# Designing a minibinder for a DjlA domain protein

The target is a co-chaperone DjlA N-terminal domain-containing protein from Alphaproteobacteria.

Target sequence: MLDSLKKLFGPKSTNHEANKKHSVNELHLASSVILIEAARMDDNIDNHEYASIIDLIRSRFDLSEEEVISVVELAEQVAENAVEISKFTSLIRDQFDHEERIEMIEMLWHVVYADGKVHDHESNLLRRVSGLLYVSDRESGEARKRVVSNSQPSM

Starting minibinder: SALGELIRDFNEFLELAVKYSMPEEEFLRTFKEFMDVWYEIADMLDLPEYEEELKDARDYMDIQAVKALGKIRKQKAAAEKKEKNQ

Modelled complex:
């Protein structure tokens, strides 16, 4: 996990190759970092909500205990510095193609759809992340529908 | 209580890890061991009256571990900067 984070955000990244796809774990890690960064910067999210988002990411992406605290700490380092925020967002947009960024949004809808519902602050957070990743409202809404359809209890 | 002992030992671990700049891989591995103990306690205390206390302890451990890891990473960055300047 730590090596995966270094690979994604290190200077030796070779994602300049336009057709290279990332593993699910890489998508999970990138999705987690940007969601936590966005949540940390959101004045409408308190410490209890922040802790709940961390727990959702851990459980829904099946992250180990060490993976989740390493991801959260990375996102907080980025959030402390406006220049690093811009660099991080650009790296995500540059390293992940448009299809991968839509997949990241779909994964994040899965995270926040933990109890069969999406709360208002979580929906607003996902809209912010979609904007950062250049995923349209239509694309995000379609991703949300796929998550809801696959998560609906069939009884 | 077992949960109180866990939190006391966890706080000591964090203090020492920061004080002695524990390597990140060792810190993360040790954190996982503390979480394994939390899961064992949660399994033993599988009753509704303990759910809030268990969750509060879990949230505390996660947040404090993030803070300690941040300090360790900053100490490592500062030490590397000093080596370059020497």
């Amino acid at each position: 996990m730590l090596d995966s984070l270094k690979k994604l955000f290190g200077p030796k990244s070779t994602n300049h190759e336009a057709n290279k796809k990332h593993s699910v774990n890489e998508l999970h890690l990138a999705s987690s970092v940007i969601l936590i960064e966005a949540a940390r910067m959101d004045d409408n999210i308190d410490n209890h909500e922040y802790a709940s988002i961390i727990d959702l990411i851990r459980s829904r992406f099946d992250l180990s205990e060490e993976e989740v605290i390493s991801v959260v700490e990375l996102a907080e380092q980025v959030a402390e510095n406006a220049v690093e925020i811009s660099k991080f967002t650009s790296l995500i947009r540059d390293q992940f193609d448009h299809e991968e960024r839509i997949e990241m949004i779909e994964m994040l809808w899965h995270v926040v759809y933990a109890d069969g519902k999406v709360h208002d602050h979580e929906s607003n957070l996902l809209r912010r992340v979609s904007g950062l990743l250049y995923v349209s409202d239509r694309e995000s809404g379609e991703a949300r529908k796929r998550v809801v359809s696959n998560s609906q209890p069939s009884m | 209580s077992a949960l109180g002992e866990l939190i006391r030992d966890f706080n000591e671990f964090l203090e020492l890890a920061v004080k002695y700049s524990m390597p990140e891989e060792e810190f993360l591995r040790t954190f996982k061991e503390f979480m394994d103990v939390w899961y064992e306690i949660a399994d033993m205390l599988d009753l509704p009256e303990y759910e809030e206390e268990l969750k509060d302890a879990r949230d505390y451990m996660d947040i404090q571990a993030v803070k300690a890891l941040g300090k360790i990473r900053k100490q490592k960055a500062a030490a590397e900067k000093k080596e370059k300047n020497q």

Every structure and binding effect described here is inferred by computation, not observed in an experiment.

## Around target Ala51, Glu65 and Ile69

The first mutant swaps Asp62 to Trp and Lys74 to Ala, both on the binder's third helix, and it underperforms badly in silico. In the starting design, our baseline, Asp62 sits near the like-charged target Glu65, while Lys74 forms a salt bridge with target Glu80. The mutant cannot be placed reliably on the target. Bulk at 62 or the missing bridge could be responsible, and the pair doesn't separate them.

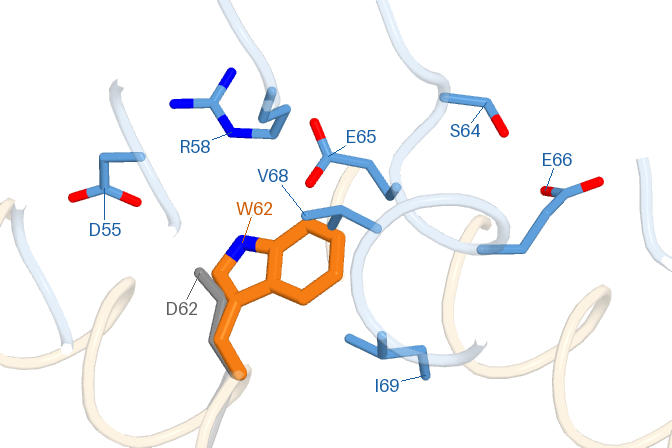
Asp62 to Trp, laid onto the earlier pose near target Asp55, Arg58, Glu65 and Ile69, with the old side chain gray, the new one orange and target residues blue. The close-ups each come from a single predicted structure, whose polar contacts are dashed; the text counts only contacts that most of the models share.

Glu15 to Asp on the binder's first helix, with Phe31 to Tyr on its second, is predicted to be very harmful. Glu15 has no lasting contact with the target, whereas Phe31 rests against target Glu65 and Ile69. The new complex is too uncertain to interpret. The added hydroxyl may fit poorly, though Asp is also a weaker helix former than Glu.

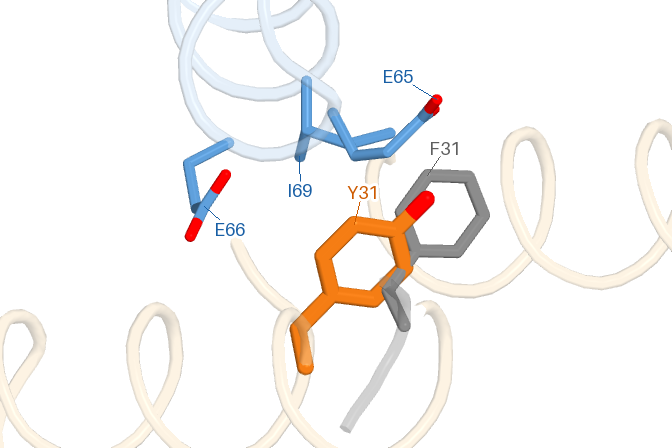
Phe31 to Tyr beside target Glu65, Glu66 and Ile69.

Next come Asp62 to Tyr and Arg73 to Tyr, both on the third helix, and the mutant underperforms by a wide margin in silico. Baseline Arg73 lies against target Glu73, pairs with its charge and hydrogen-bonds to target Ser70. No dependable binding mode emerges with the tyrosines. Tyr cannot replace that salt bridge, but the swap at 62 may contribute too.

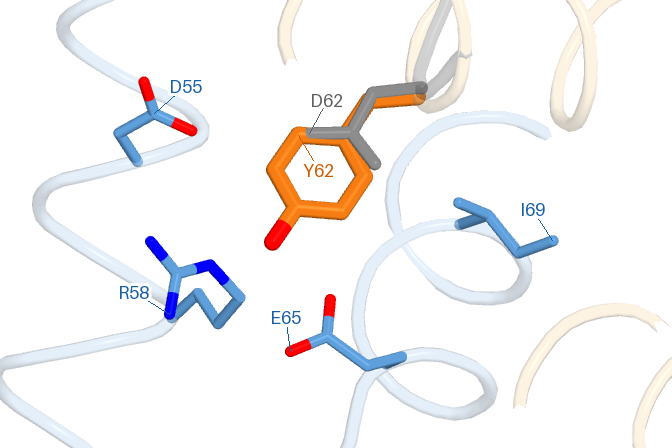
Asp62 to Tyr, superimposed on the earlier pose, with target Asp55, Arg58, Glu65 and Ile69.

Asp59 to Leu, alone on the same helix, is predicted to be severely harmful. The Asp touches target Ala51, so a hydrophobic replacement might seem reasonable, yet the model no longer settles on a placement. That contact doesn't explain the result; perhaps the spot needs something shorter or more polar.

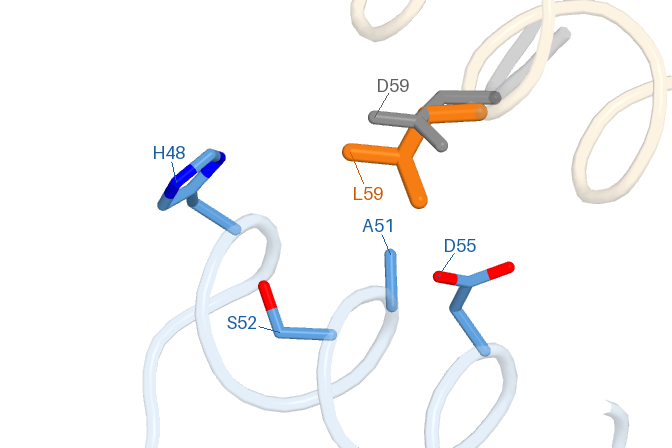
Asp59 to Leu near target His48, Ala51, Ser52 and Asp55.

With Arg58 to Phe and Ile63 to Phe, again on the third helix, the binder falls far short of the baseline in silico. Binder Arg58 forms a salt bridge with target Glu65 despite lying near the target's own Arg58, and Ile63 only grazes target Ile54. The mutant's position is unresolved. It gives up a charge and adds bulky rings, and either could matter.

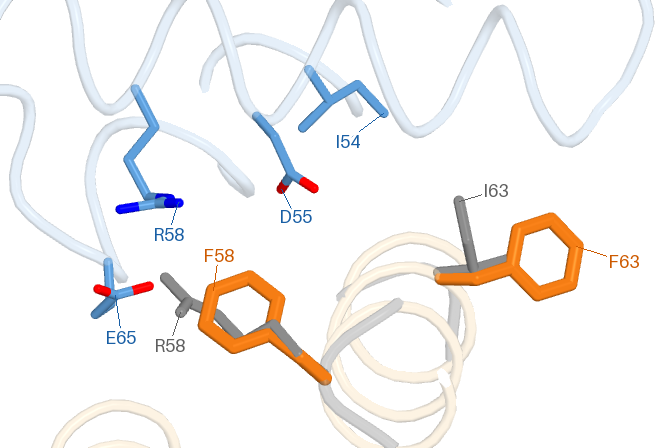
Arg58 to Phe and Ile63 to Phe, laid onto the earlier pose, with target Ile54, Asp55, Arg58 and Glu65.

## Along the target helix from Ile69 to Glu80

The third-helix swaps Lys55 to Ala and Gly70 to Arg are together predicted to be harmful. Binder position 55 makes no consistent contact before or after. Gly70 merely brushes target Glu73, while Arg70 lies against target Glu73 and Glu80, forms a salt bridge with the latter and hydrogen-bonds to the backbone of target Glu76. These contacts look favorable and don't account for the loss, a reminder that a richer interface need not mean a better design.

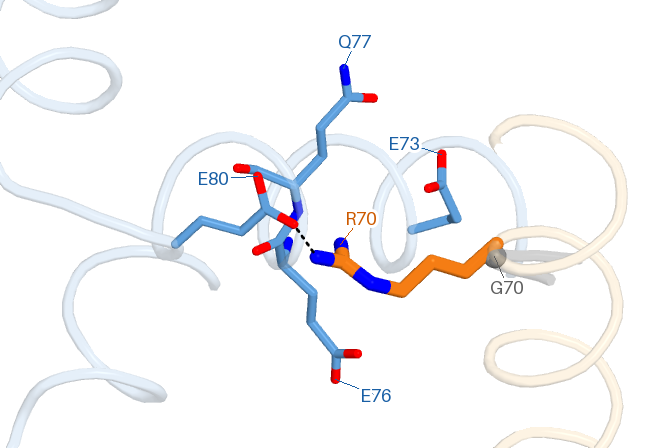
Gly70 to Arg with target Glu73, Glu76, Gln77 and Glu80.

Swapping binder Leu69 to Ser, just next door, makes a mutant that underperforms heavily in silico. The Leu nestles against target Ile69 and Glu73, and with Ser there is no trustworthy model of the complex. A small polar side chain probably leaves this hydrophobic surface uncovered, and it may also weaken the binder's helix.

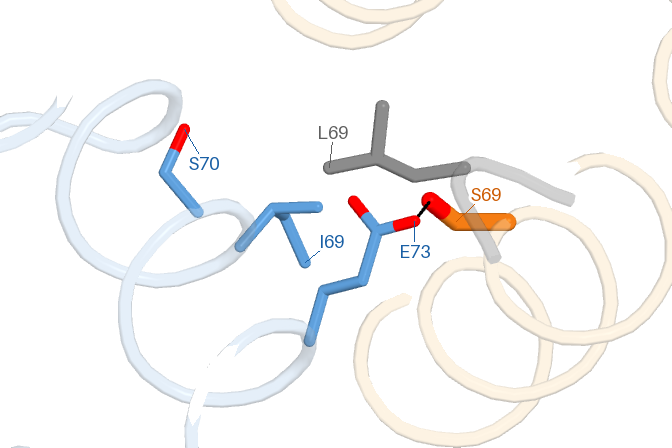
Binder Leu69 to Ser facing target Ile69, Ser70 and Glu73.

## Between target Asp55 and Glu65

Asp62 to Arg, on its own, is predicted to be very helpful. Where the Asp put a negative charge beside target Glu65, the Arg forms salt bridges with both Glu65 and Asp55 of the target. Replacing repulsion with attraction is the likely reason, and it seems to outweigh the nearness of target Arg58.

The neighbors adjust as well. Binder Arg58 leaves target Glu65 and target Arg58 and now pairs with target Asp55, while binder Tyr39 settles against target Glu65. This mutant becomes the baseline, so Arg62 is carried forward.

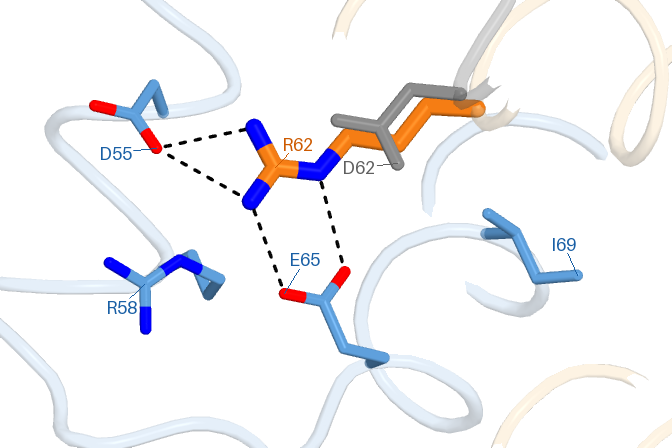
Asp62 to Arg among target Asp55, Arg58, Glu65 and Ile69.

One helical turn away, binder Arg58 to Lys is predicted to be harmless, with no real gain either. The Arg lies against target Asp55 in a salt bridge, whereas the Lys finds no stable partner, and binder Asp59 ends up near the like-charged Asp55. The bridge from 58 thus appears dispensable, perhaps because Arg62 already serves that carboxylate. The baseline keeps Arg58.

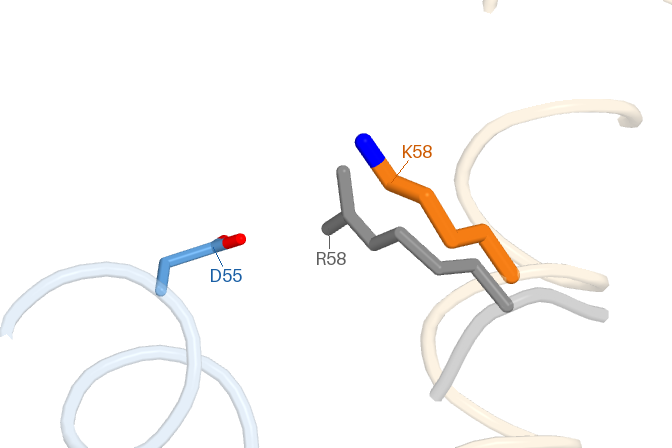
Binder Arg58 to Lys beside target Asp55.

The Arg62 to Leu mutant underperforms sharply in silico. The salt bridges to target Asp55 and Glu65 give way to glancing contacts with those residues and with target Ile54 and Ile69. Binder Arg58 is also back near target Arg58. Since Leu avoids the original acid's repulsion and still does poorly, the benefit of Arg probably depends on its positive charge and reach.

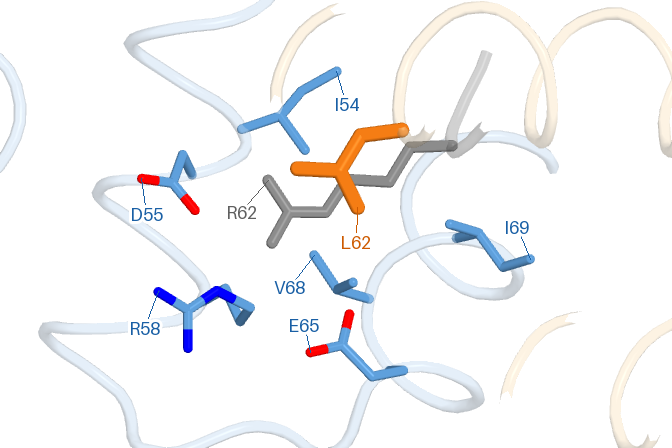
Arg62 to Leu with target Ile54, Asp55, Arg58, Glu65 and Ile69.

## The surface around target Ile69 and Glu73

Combining Arg62 to Glu with Val66 to Lys, both on the third helix, is predicted to be strongly harmful. In the baseline, Arg62 bridges target Asp55 and Glu65, and Val66 sits against target Ile69, Val72 and Glu73. The mutant has no convincing docked arrangement. An acid between target acids is a natural suspect, although this pair doesn't isolate it.

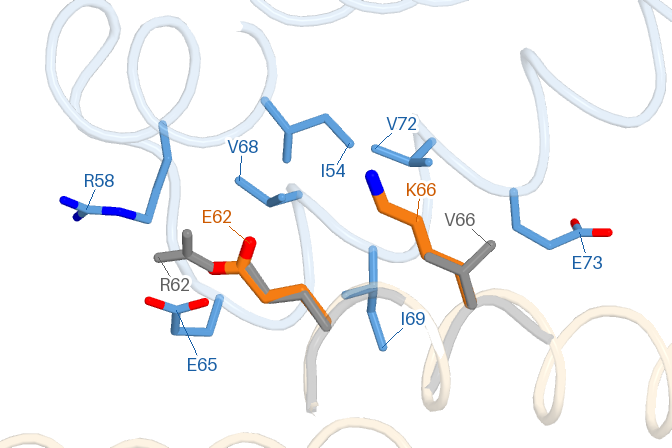
Arg62 to Glu and Val66 to Lys, overlaid on the earlier pose, with target Arg58, Glu65, Ile69, Val72 and Glu73.

Tyr39 to Glu on the second helix, paired with Val66 to Lys, performs about level with the baseline in silico. Tyr39 lies against target Glu65 and hydrogen-bonds to it, and Glu39 keeps neither interaction. Lys66 leaves target Ile69 and Val72, stays against target Glu73, and gains contact with target Tyr50 and a salt bridge to target Glu76. Elsewhere, binder Ala65 loses target Ile69, binder Leu69 loses target Glu73, and binder Asp59 approaches target Asp55.

Gains and losses may simply cancel, and neither swap is kept. Lys66 is tolerated in this setting, which points toward Glu62 as the main trouble in the previous mutant.

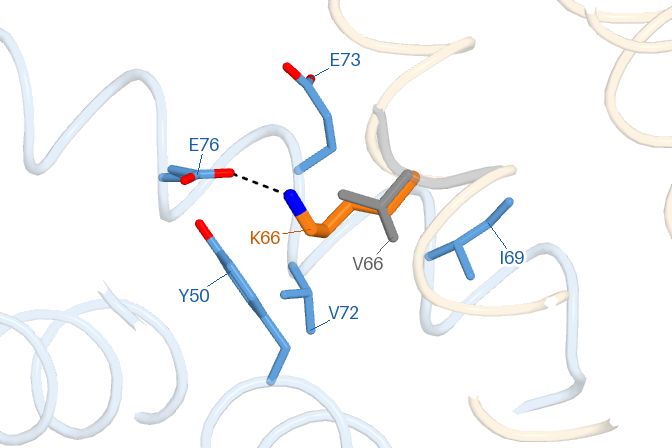
Val66 to Lys, with the old binder laid onto the new pose, near target Tyr50, Ile69, Val72, Glu73 and Glu76.

A mutant carrying Phe31 to Trp on the second helix and Val66 to Ile on the third outperforms the baseline in silico. Trp31 retains the Phe's contacts with target Glu65 and Ile69 and adds a hydrogen bond to the Glu65 backbone, which its indole NH can donate. Ile66 meets the same target Ile69, Val72 and Glu73 as Val, possibly filling the space more snugly. Neither swap can take the credit alone, and both enter the new baseline.

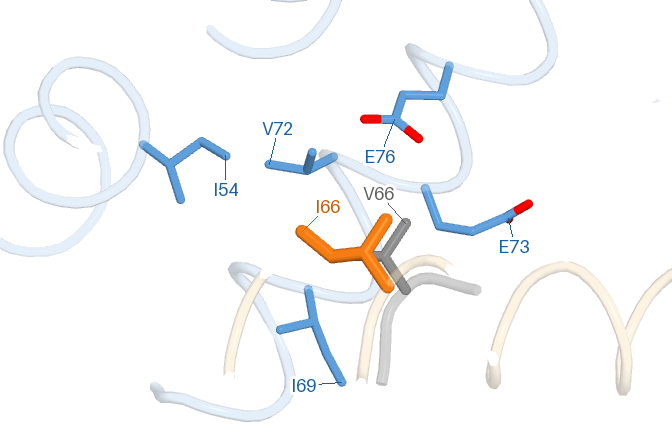
Val66 to Ile with target Ile54, Ile69, Val72, Glu73 and Glu76.

Changing those same positions, Trp31 to Tyr and Ile66 to Lys, is predicted to be highly harmful. The swaps remove the indole that bonds to the target Glu65 backbone and the hydrophobic side chain against target Ile69 and Val72, and the binder's placement becomes uncertain. Tyr31 has now appeared twice in poor mutants, while Lys66 has been tolerated once. That casts suspicion on the Tyr, though it always comes with another swap.

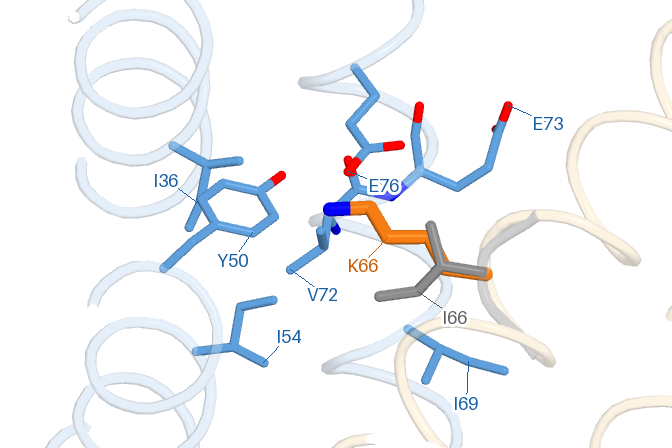
Ile66 to Lys, laid onto the earlier pose, near target Tyr50, Ile54, Ile69, Val72 and Glu73.

Binder Arg73 to Trp, on the third helix, underperforms greatly in silico. The Arg hydrogen-bonds to the side chain and backbone of target Ser70 and forms a salt bridge with target Glu73. With Trp, no reliable complex is predicted. A rigid, neutral ring presumably cannot reproduce that polar network, which also fits the earlier mutant containing Tyr73.

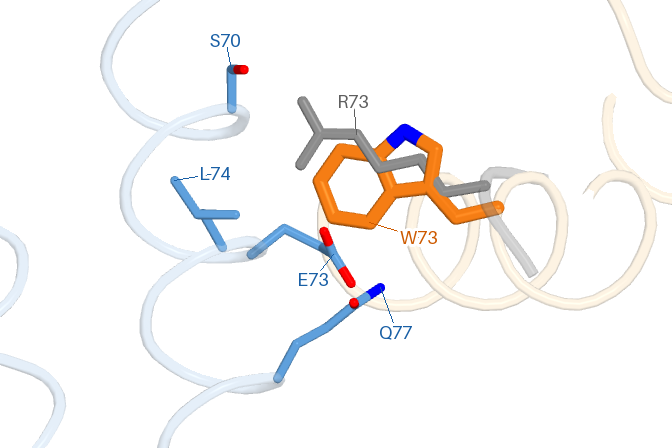
Binder Arg73 to Trp, superimposed on the earlier pose, with target Ser70, Glu73, Leu74 and Gln77.

## The whole interface

The best design carries Phe31 to Trp, Asp62 to Arg and Val66 to Ile. It far outperforms the starting design in silico, and its interface is modelled with confidence.

Final sequence: SALGELIRDFNEFLELAVKYSMPEEEFLRTWKEFMDVWYEIADMLDLPEYEEELKDARDYMRIQAIKALGKIRKQKAAAEKKEKNQ

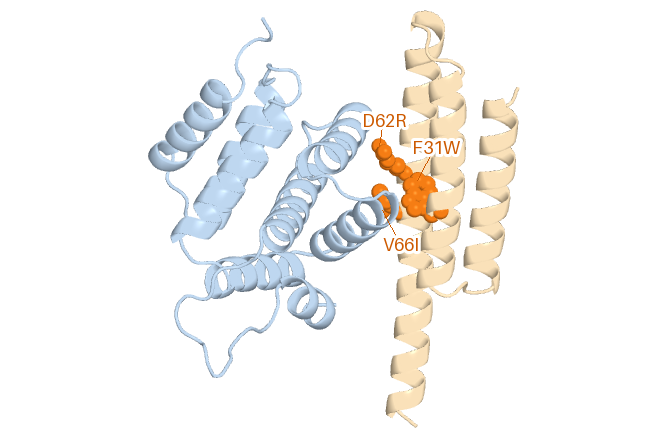
The final complex, with the target pale blue, the binder pale orange and side chains that differ from the start as orange spheres.

The predictions favor hydrophobic cover over target Ile69, flanked by positive charges that meet the target's acids. The clearest preference is for Arg at binder position 62, between target Asp55 and Glu65. Binder Arg73, facing target Ser70 and Glu73, also looks important. Around target Ile69, the models favor keeping binder Leu69 and using Trp31 together with Ile66.

Other binder positions seem more forgiving. Position 58 accepts Lys as well as Arg, and Tyr39 can be lost when Lys66 comes with it. Lys74 pairs with target Glu80, but its value is never tested alone.

The predictions argue against an acid or Leu at binder position 62, Leu at 59, Ser at 69 and Trp at 73. Aromatics at 62 and Tyr at 31 or 73 are also suspect, though only from paired swaps. Extra charge pairs bring no automatic reward either: the mutants with Arg70 or Lys66 that gain a salt bridge show no predicted improvement.